Scientist: The target is a bacterial MarR family transcriptional regulator: MTNDEIPEDVKRLISDRIDSVAQLEAIVLLHASPEQEWRLETVASRLYVSPRDATELLAILRQRGLLVASGDTEVVYRYGPSSDELARTVDRLVETYKQRLIPITKLIHSKPSRNVQRFADAFIMRRDG

The starting nanobody is: QVQLQESGGGLVQPGGSLRLSCSASGSGFRFGNMGWYRQALGKQRELVANINGLEVTYYIDSVKGRFTISRDNAKNMVYLQMNSLKPEDTAVYFCNAQRYRGVTSGEADEYWGQGTQVTVSS

Here is the predicted structure of the unmutated complex.
């Protein structure tokens, strides 16, 4: 969006990996303390979402290479982008969000439901296969 | 049932100050984004300031340095401190809040207050 001055790589990151404002806020939260390890319940409390929603949120962000999990009996999460390039793009996303909160939020709100589209695509492939 | 109620508007001289408050009732879930919009006579409603659940703030250029948005998450309140008021700030000010429908969708429910009049006149 030219009028909002959102960098193109930030737009692509949102398009590819960020479906909701809750996911964005989780990234911002963990990015602010990149060495901190977070329990599920603490993330849920800070984002004001249910533990069930926090579980789903963290799983999605881990799958997309934005955070890491460790531990077996007490799983903890921390900021951990899967590549240096992704890390740099997330740095720009966080900075852009602080300066352009409304344009970033509107961009996320305007996205079609990725879960509905992904289910439809998966269903089509299974029926053909 | 979510309701937003503004207060704190009024008549003030140029250079004066007002503090707007907005309370949200009927919510068991906290709002993500909360903010203030304004509508001057004969004009479209425009964003003034926004604050998210992590207290990241945004302001339009015309109010930066003069207005401060803040929130009290325990009470579901949002505030707008307006300093150095100018006649062009005269408008009805509306509280806005968004409640997200989940963590996998960009969709949100949006709520508005009824508005409070701010008039800046000598």
């Amino acid at each position: 969006m030219t009028n909002d001055e959102i960098p193109e790589d930030v737009k692509r990151l949102i398009s590819d990996r960020i479906d909701s404002v809750a996911q964005l806020e989780a990234i911002v939260l963990l990015h602010a303390s990149p060495e901190q390890e977070w329990r599920l319940e603490t993330v849920a409390s800070r984002l004001y979402v249910s533990p069930r929603d926090a579980t789903e949120l963290l799983a999605i962000l881990r799958q997309r290479g934005l955070l890491v999990a460790s531990g077996d009996t007490e799983v903890v999460y921390r900021y951990g982008p899967s590549s240096d390039e992704l890390a740099r793009t997330v740095d720009r996303l966080v900075e852009t969000y602080k300066q352009r909160l409304i344009p970033i939020t509107k961009l996320i709100h305007s996205k079609p439901s990725r879960n509905v589209q992904r289910f439809a695509d998966a269903f089509i492939m299974r029926r053909d296969g | 049932q979510v309701q937003l109620q503004e207060s704190g508007g009024g008549l003030v001289q140029p250079g004066g100050s007002l503090r707007l408050s907005c309370s949200a009732s009927g919510s068991g879930f906290r709002f993500g984004n909360m903010g203030w919009y304004r509508q001057a006579l004969g004009k479209q409603r425009e964003l003034v300031a926004n604050i998210n659940g992590l207290e990241v703030t945004y302001y339009i250029d015309s109010v930066k340095g003069r207005f401060t948005i803040s929130r009290d998450n325990a009470k579901n309140m949002v505030y707008l401190q307006m300093n150095s008021l100018k006649p062009e700030d005269t408008a009805v000010y509306f509280c806005n809040a968004q409640r997200y429908r989940g963590v996998t969708s960009g969709e949100a429910d949006e709520y508005w207050g009824q508005g409070t009049q701010v008039t800046v006149s000598s």

Where does it sit?

Colleague: On a mostly helical surface. Numbering each chain sequentially, the nanobody's CDR1 meets the target's Tyr48, while CDR2 lies against target residues Glu25, Val28, Tyr97, Lys98, Leu101 and Ile102. CDR3 reaches the target's Asp19 to Gln23, Glu56 and His109. All structures and binding effects here are computed predictions, not measurements.

Scientist: The first design changes tyrosine 58 to glutamate in CDR2 and threonine 104 to phenylalanine in CDR3. The old residues touch the target's Ile102 and Glu56, respectively. What happens?

Colleague: It scores above the start and becomes the parent, the design that further substitutions build on. Glu58 forms a salt bridge with the target's Arg100 and hydrogen-bonds to the Leu101 backbone. Phe104 keeps the Glu56 contact and adds target residues Ile60 and Arg114. The binder's Arg30 also gains a salt bridge. Charge pairing and a larger nonpolar surface could both help, but their effects can't be separated.

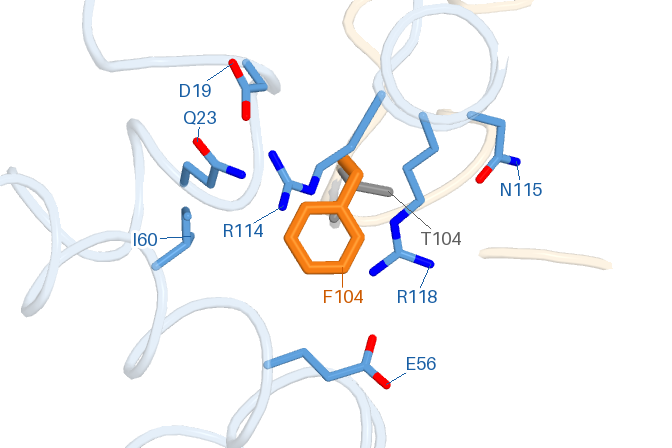
Threonine 104 to phenylalanine, with the old side chain gray, the new one orange, and target residues including Glu56, Ile60 and Arg114 blue. Throughout, dashed lines are the polar contacts of just the one model drawn; only those that persist from model to model count as bonds in the text.

Scientist: That Arg30, in CDR1, pairs with the target's Glu25, hydrogen-bonds to its Leu47 backbone and rests on its Tyr48. What about arginine 30 to tyrosine?

Colleague: It ranks lower, so the parent stays. Tyrosine still touches Tyr48 and hydrogen-bonds to Glu25, but the salt bridge and backbone bond disappear. A neutral ring is probably a poorer partner for this acidic spot.

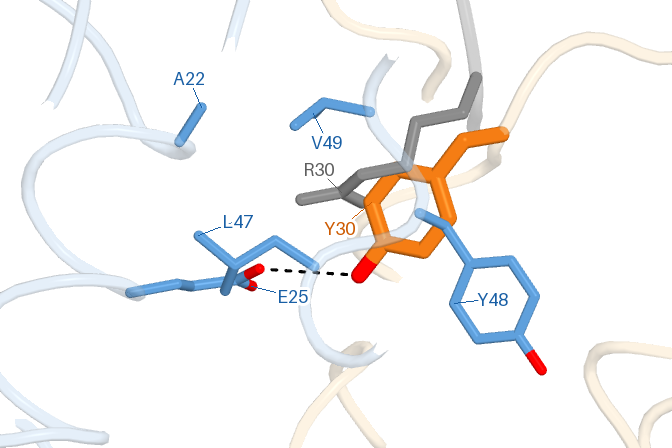
Arginine 30 to tyrosine, with the target's Glu25, Leu47 and Tyr48.

Scientist: In CDR2, Leu54 nestles against the target's Glu25, Val28 and Leu29. How does leucine 54 to phenylalanine fare?

Colleague: It scores far below the parent and is dropped. The ring touches the target's Glu25 and Leu47 but loses Val28 and Leu29, and the binder's Gly53 loses its backbone hydrogen bond to Glu25. The patch seems to fit a branched side chain better than a broad, flat one.

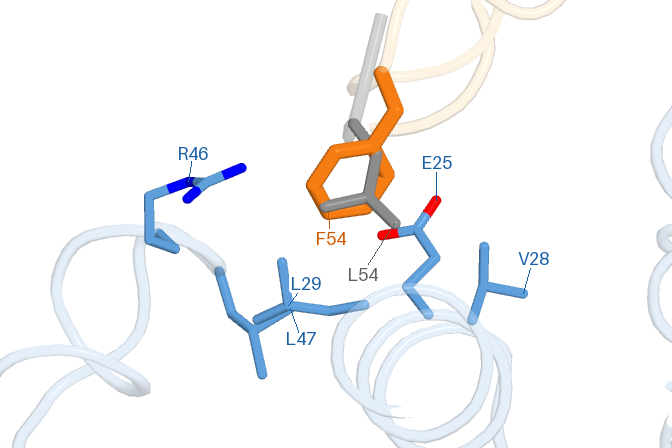
Leucine 54 to phenylalanine, with the target's Glu25, Val28, Leu29 and Leu47.

Scientist: Ala108 in CDR3 leans on the target's His109. And alanine 108 to threonine?

Colleague: That design is less likely to bind, by the model, so alanine stays. Threonine adds a hydrogen bond to His109, but the binder's Tyr100 loses contact with that histidine. Perhaps the extra bulk costs more than the bond returns.

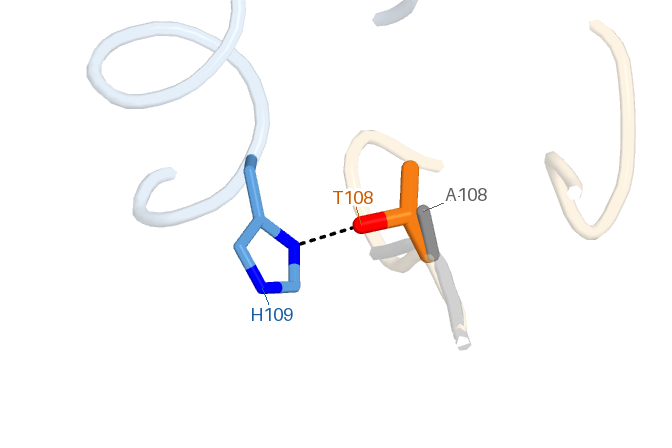
Alanine 108 to threonine, with the target's His109.

Scientist: Nearby, Gly106 makes backbone hydrogen bonds to the target's Asp19 and His109. What does glycine 106 to asparagine do?

Colleague: It is predicted to stabilize the complex, giving a new parent. The Asp19 bond survives, and the amide hydrogen-bonds to the target backbone at Ile108, His109 and Lys111. A short polar side chain plausibly satisfies exposed backbone groups at this helix end, outweighing a lost bond between the binder's Gln98 and His109.

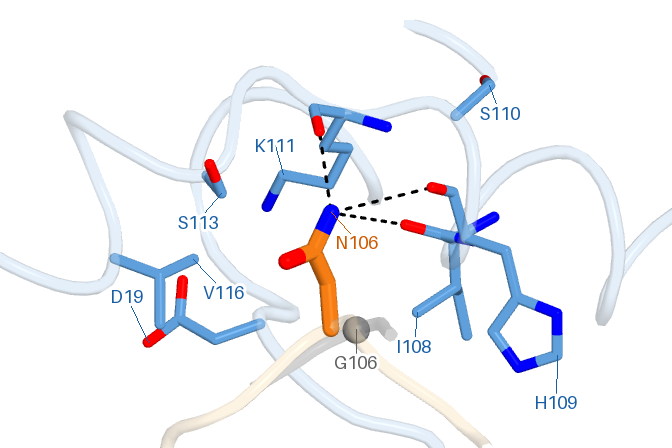
Glycine 106 to asparagine, with the target's Asp19, Ile108, His109 and Lys111.

Scientist: Its neighbor Glu107 only grazes the target's Ser113. How about glutamate 107 to aspartate?

Colleague: It ranks far lower and is discarded. Aspartate makes no lasting target contact, the binder's Asn106 loses its bond to the His109 backbone, and its Val56 leaves the target's Leu101. The shorter side chain may disturb the loop, but the contacts don't explain so large a drop.

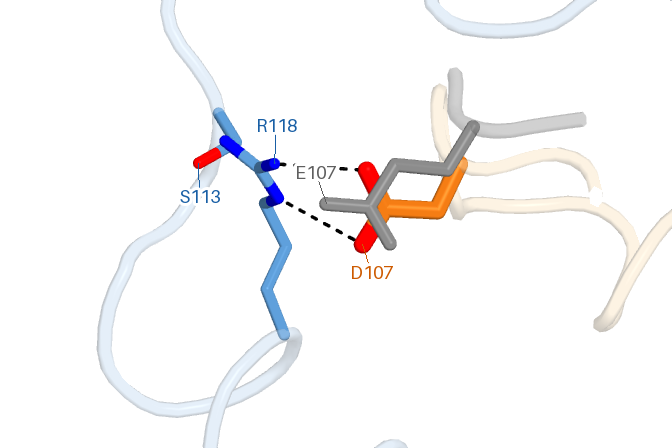
Glutamate 107 to aspartate, with the target's Ser113 and Arg118.

Scientist: Consider asparagine 52 to aspartate with asparagine 106 to tyrosine. Asn52, in CDR2, hydrogen-bonds to the target's Tyr97, and Asn106 has those backbone bonds.

Colleague: The pair is predicted to destabilize the complex greatly, so both asparagines remain. Asp52 keeps the Tyr97 bond but brings negative charge near the target's Glu25. Tyr106 lies along the target's Lys111 to Ser113, giving up the side-chain bonds to the backbone. Repulsion, lost bonds or both could be responsible.

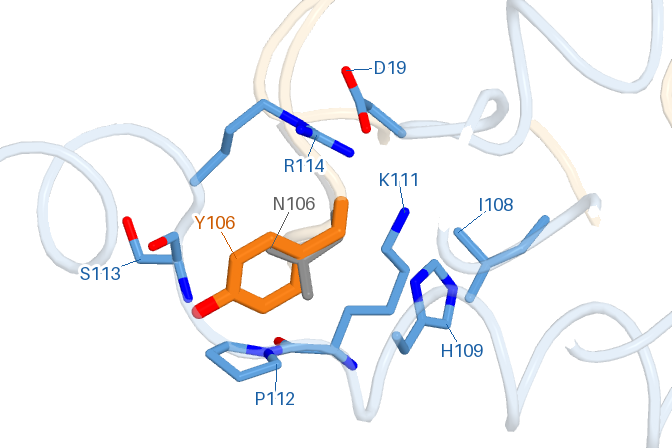
Asparagine 106 to tyrosine, with the target's Ile108, Lys111, Pro112 and Ser113.

Scientist: Asn33 in CDR1 hydrogen-bonds to the target's Thr105, and Val56 in CDR2 touches its Lys98 and Leu101. What comes of asparagine 33 to leucine with valine 56 to leucine?

Colleague: This design ranks higher and takes over as parent. Leu33 sits against the target's Leu101, and Leu56 against its Tyr97 and Lys98. Covering this largely nonpolar face may repay the lost Thr105 bond and some lost Glu58 contacts, though neither leucine can be credited alone.

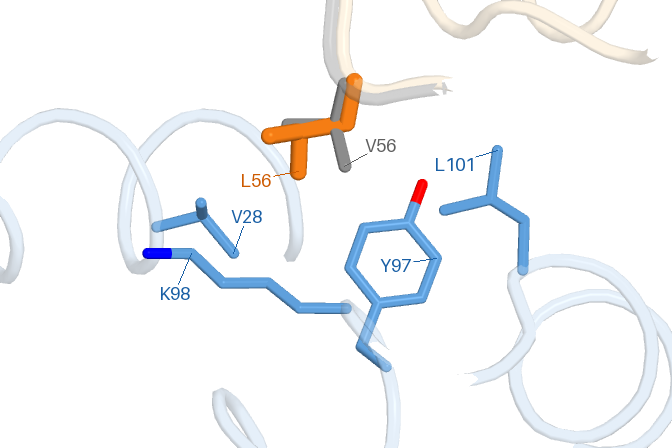
Valine 56 to leucine, with the target's Tyr97, Lys98 and Leu101.

Scientist: In CDR2, Ile51 just brushes the target's Leu101, while Asn52 still bonds to its Tyr97. What about isoleucine 51 to tyrosine with asparagine 52 to glutamine?

Colleague: By the model, it is much less likely to bind, and the parent stands. Tyr51 finds no consistent target contact, while Gln52 keeps the Tyr97 bond. Farther away, the binder's Tyr100 loses the target's Ala22 and Glu25. The larger side chains may shift how the nanobody sits, but the cause is uncertain.

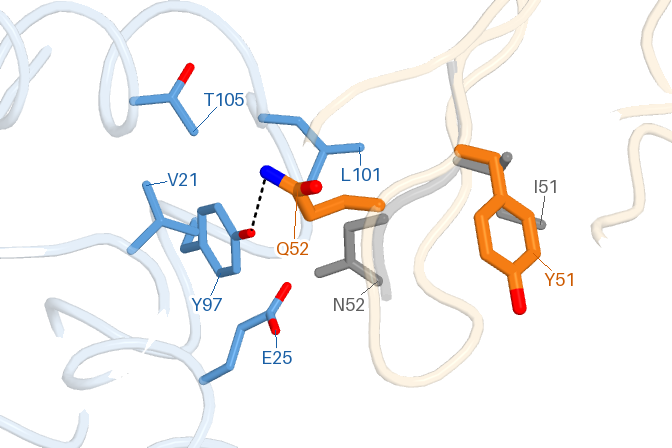
Isoleucine 51 to tyrosine and asparagine 52 to glutamine, with the target's Glu25, Tyr97 and Leu101.

Scientist: Take arginine 30 to histidine with leucine 54 to tryptophan. Arg30 still pairs with the target's Glu25, and Leu54 touches its Glu25, Val28 and Leu29.

Colleague: That scores far below the parent, and neither is kept. His30 retains only the target's Tyr48. Trp54 reaches the target's Arg46 and Leu47 but loses Val28. Both echo the earlier single substitutions: a missing salt bridge and a ring that probably fits poorly.

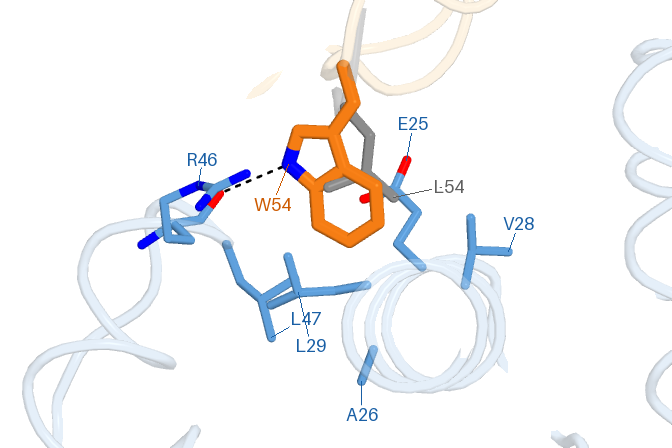
Leucine 54 to tryptophan, with the target's Val28, Leu29, Arg46 and Leu47.

Scientist: Gly53 bonds through its backbone to the target's Glu25, and Glu58 to the backbone of the target's Leu101. How does glycine 53 to arginine with glutamate 58 to leucine do?

Colleague: It ranks lower and is set aside. Arg53 forms a salt bridge with Glu25 and bonds to the target's Leu47 backbone, but Arg30 loses those same interactions, so the arginines appear to compete. Leu58 touches the target's Arg100 and Leu101 without the hydrogen bond, which could also contribute.

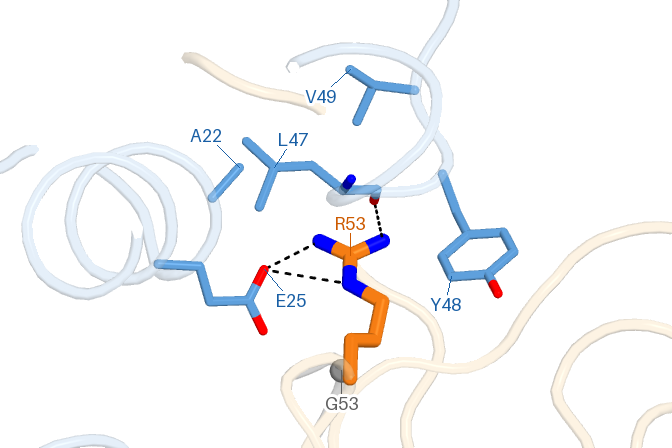
Glycine 53 to arginine, with the target's Glu25, Leu47 and Tyr48.

Scientist: And glycine 53 to valine alone, starting from that same backbone bond to Glu25?

Colleague: It is more likely to bind, by the model, and becomes the parent. Valine packs against the target's Glu25, Leu47 and Tyr48, and the binder's Leu54 now reaches that Leu47 too. A compact nonpolar side chain seems to fill spare room without displacing Arg30.

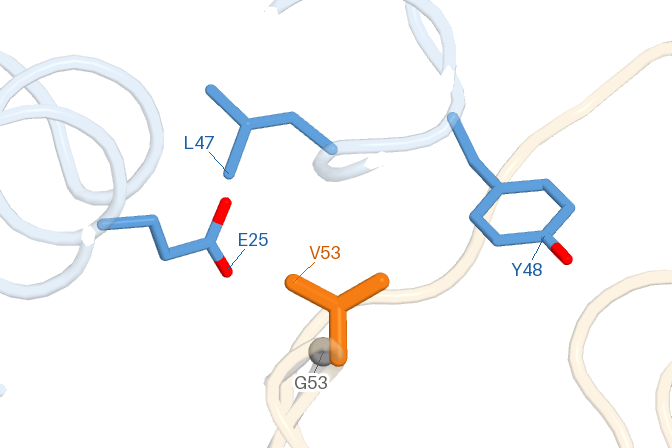
Glycine 53 to valine, with the target's Glu25, Leu47 and Tyr48.

Scientist: Leu56 rests on the target's Tyr97 and Lys98. What does leucine 56 to isoleucine give?

Colleague: It scores about level with the parent, so leucine stays. Isoleucine keeps Lys98 and trades Tyr97 for the target's Leu101, apparently an even exchange of nonpolar contact.

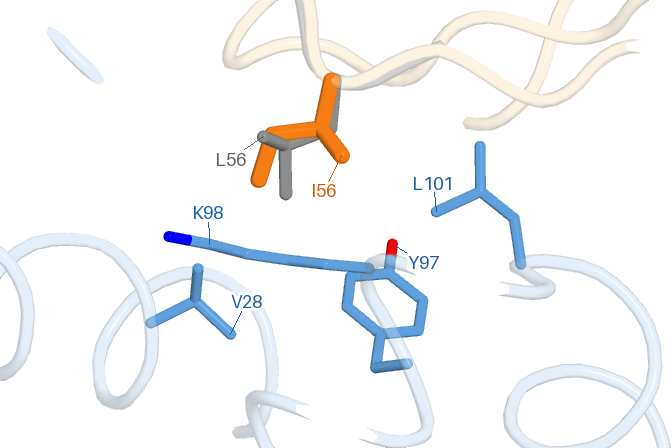
Leucine 56 to isoleucine, with the target's Tyr97, Lys98 and Leu101.

Scientist: Leu33 now touches the target's Leu101 and Thr105, and Glu107 still skims its Ser113. What about leucine 33 to lysine with glutamate 107 to tyrosine?

Colleague: The prediction is a strongly destabilized complex, so the parent is unchanged. Lys33 hardly reaches the target's Ile102 and Thr105, Tyr107 holds no stable contact, and Arg30 loses its salt bridge. A charge probably suits that nonpolar face badly, but replacing Glu107 was costly before, so either could be the cause.

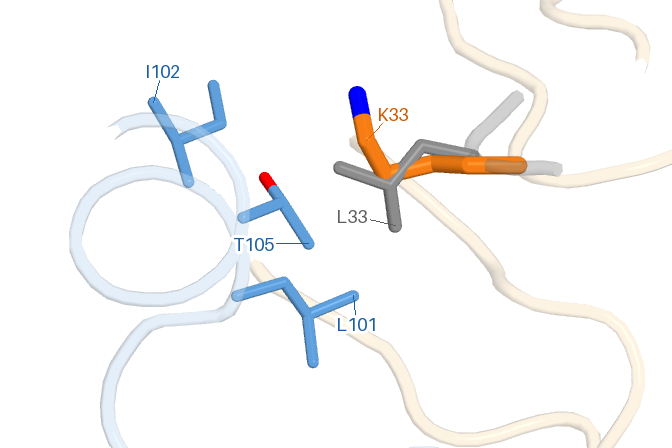
Leucine 33 to lysine, with the target's Leu101, Ile102 and Thr105.

Scientist: Asn52 bonds to the target's Tyr97, while Tyr100 in CDR3 covers its Val21 and Ala22 and hydrogen-bonds to its Glu25. How does asparagine 52 to serine with tyrosine 100 to serine fare?

Colleague: It ranks about the same, and the parent is retained. Ser52 makes only glancing contact with the target's Tyr97 and Leu101, and Ser100 has no steady partner. The contacts don't explain the tie; the lost interactions may matter little, or the two effects may offset.

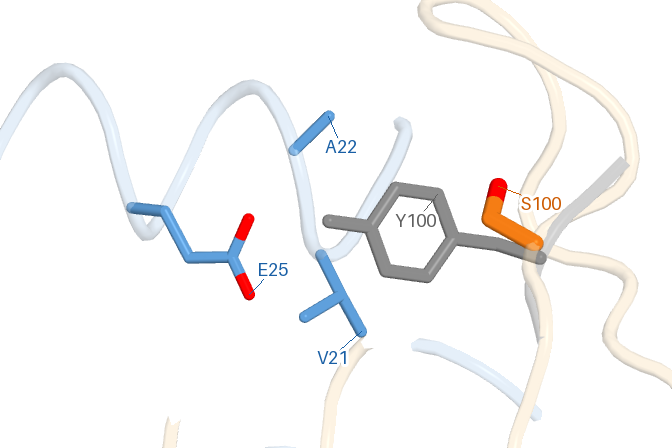
Tyrosine 100 to serine, with the target's Val21, Ala22 and Glu25.

Scientist: Which design is best overall?

Colleague: The current parent, carrying Leu33, Val53, Leu56, Glu58, Phe104 and Asn106. It ranks far higher than the start, with a confidently predicted interface: QVQLQESGGGLVQPGGSLRLSCSASGSGFRFGLMGWYRQALGKQRELVANINVLELTEYIDSVKGRFTISRDNAKNMVYLQMNSLKPEDTAVYFCNAQRYRGVFSNEADEYWGQGTQVTVSS

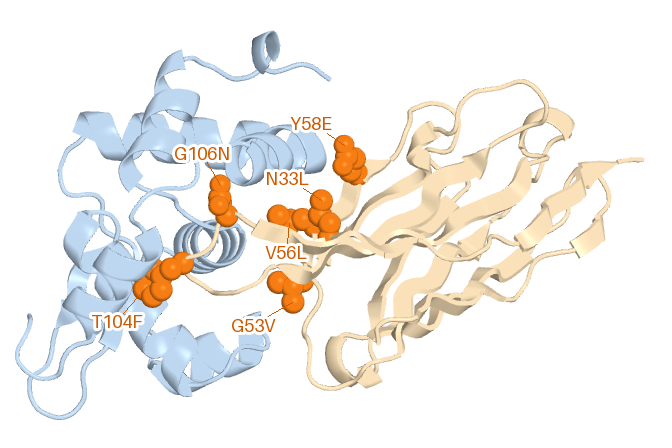
The final complex, with the target pale blue, the binder pale orange and side chains that differ from the start as orange spheres.

Scientist: What does this target want from a binder?

Colleague: Around the target's Glu25 and Leu47, the predictions favor arginine at binder position 30, compact valine at 53 and leucine at 54. At the target's helix end near Ile108 to Lys111, they favor asparagine at 106 for backbone hydrogen bonds, with glutamate at 107 and alanine at 108.

With less certainty, since these came in pairs, they favor aliphatic side chains at binder positions 33 and 56 along the target's Tyr97 to Thr105, glutamate at 58 near its Arg100, and phenylalanine at 104 against its Ile60.

They argue against rings at binder positions 30 and 54 and against shortening 107. More tentatively, they disfavor lysine at 33, extra bulk at 51 and 52, and an acid or a second arginine beside the target's Glu25.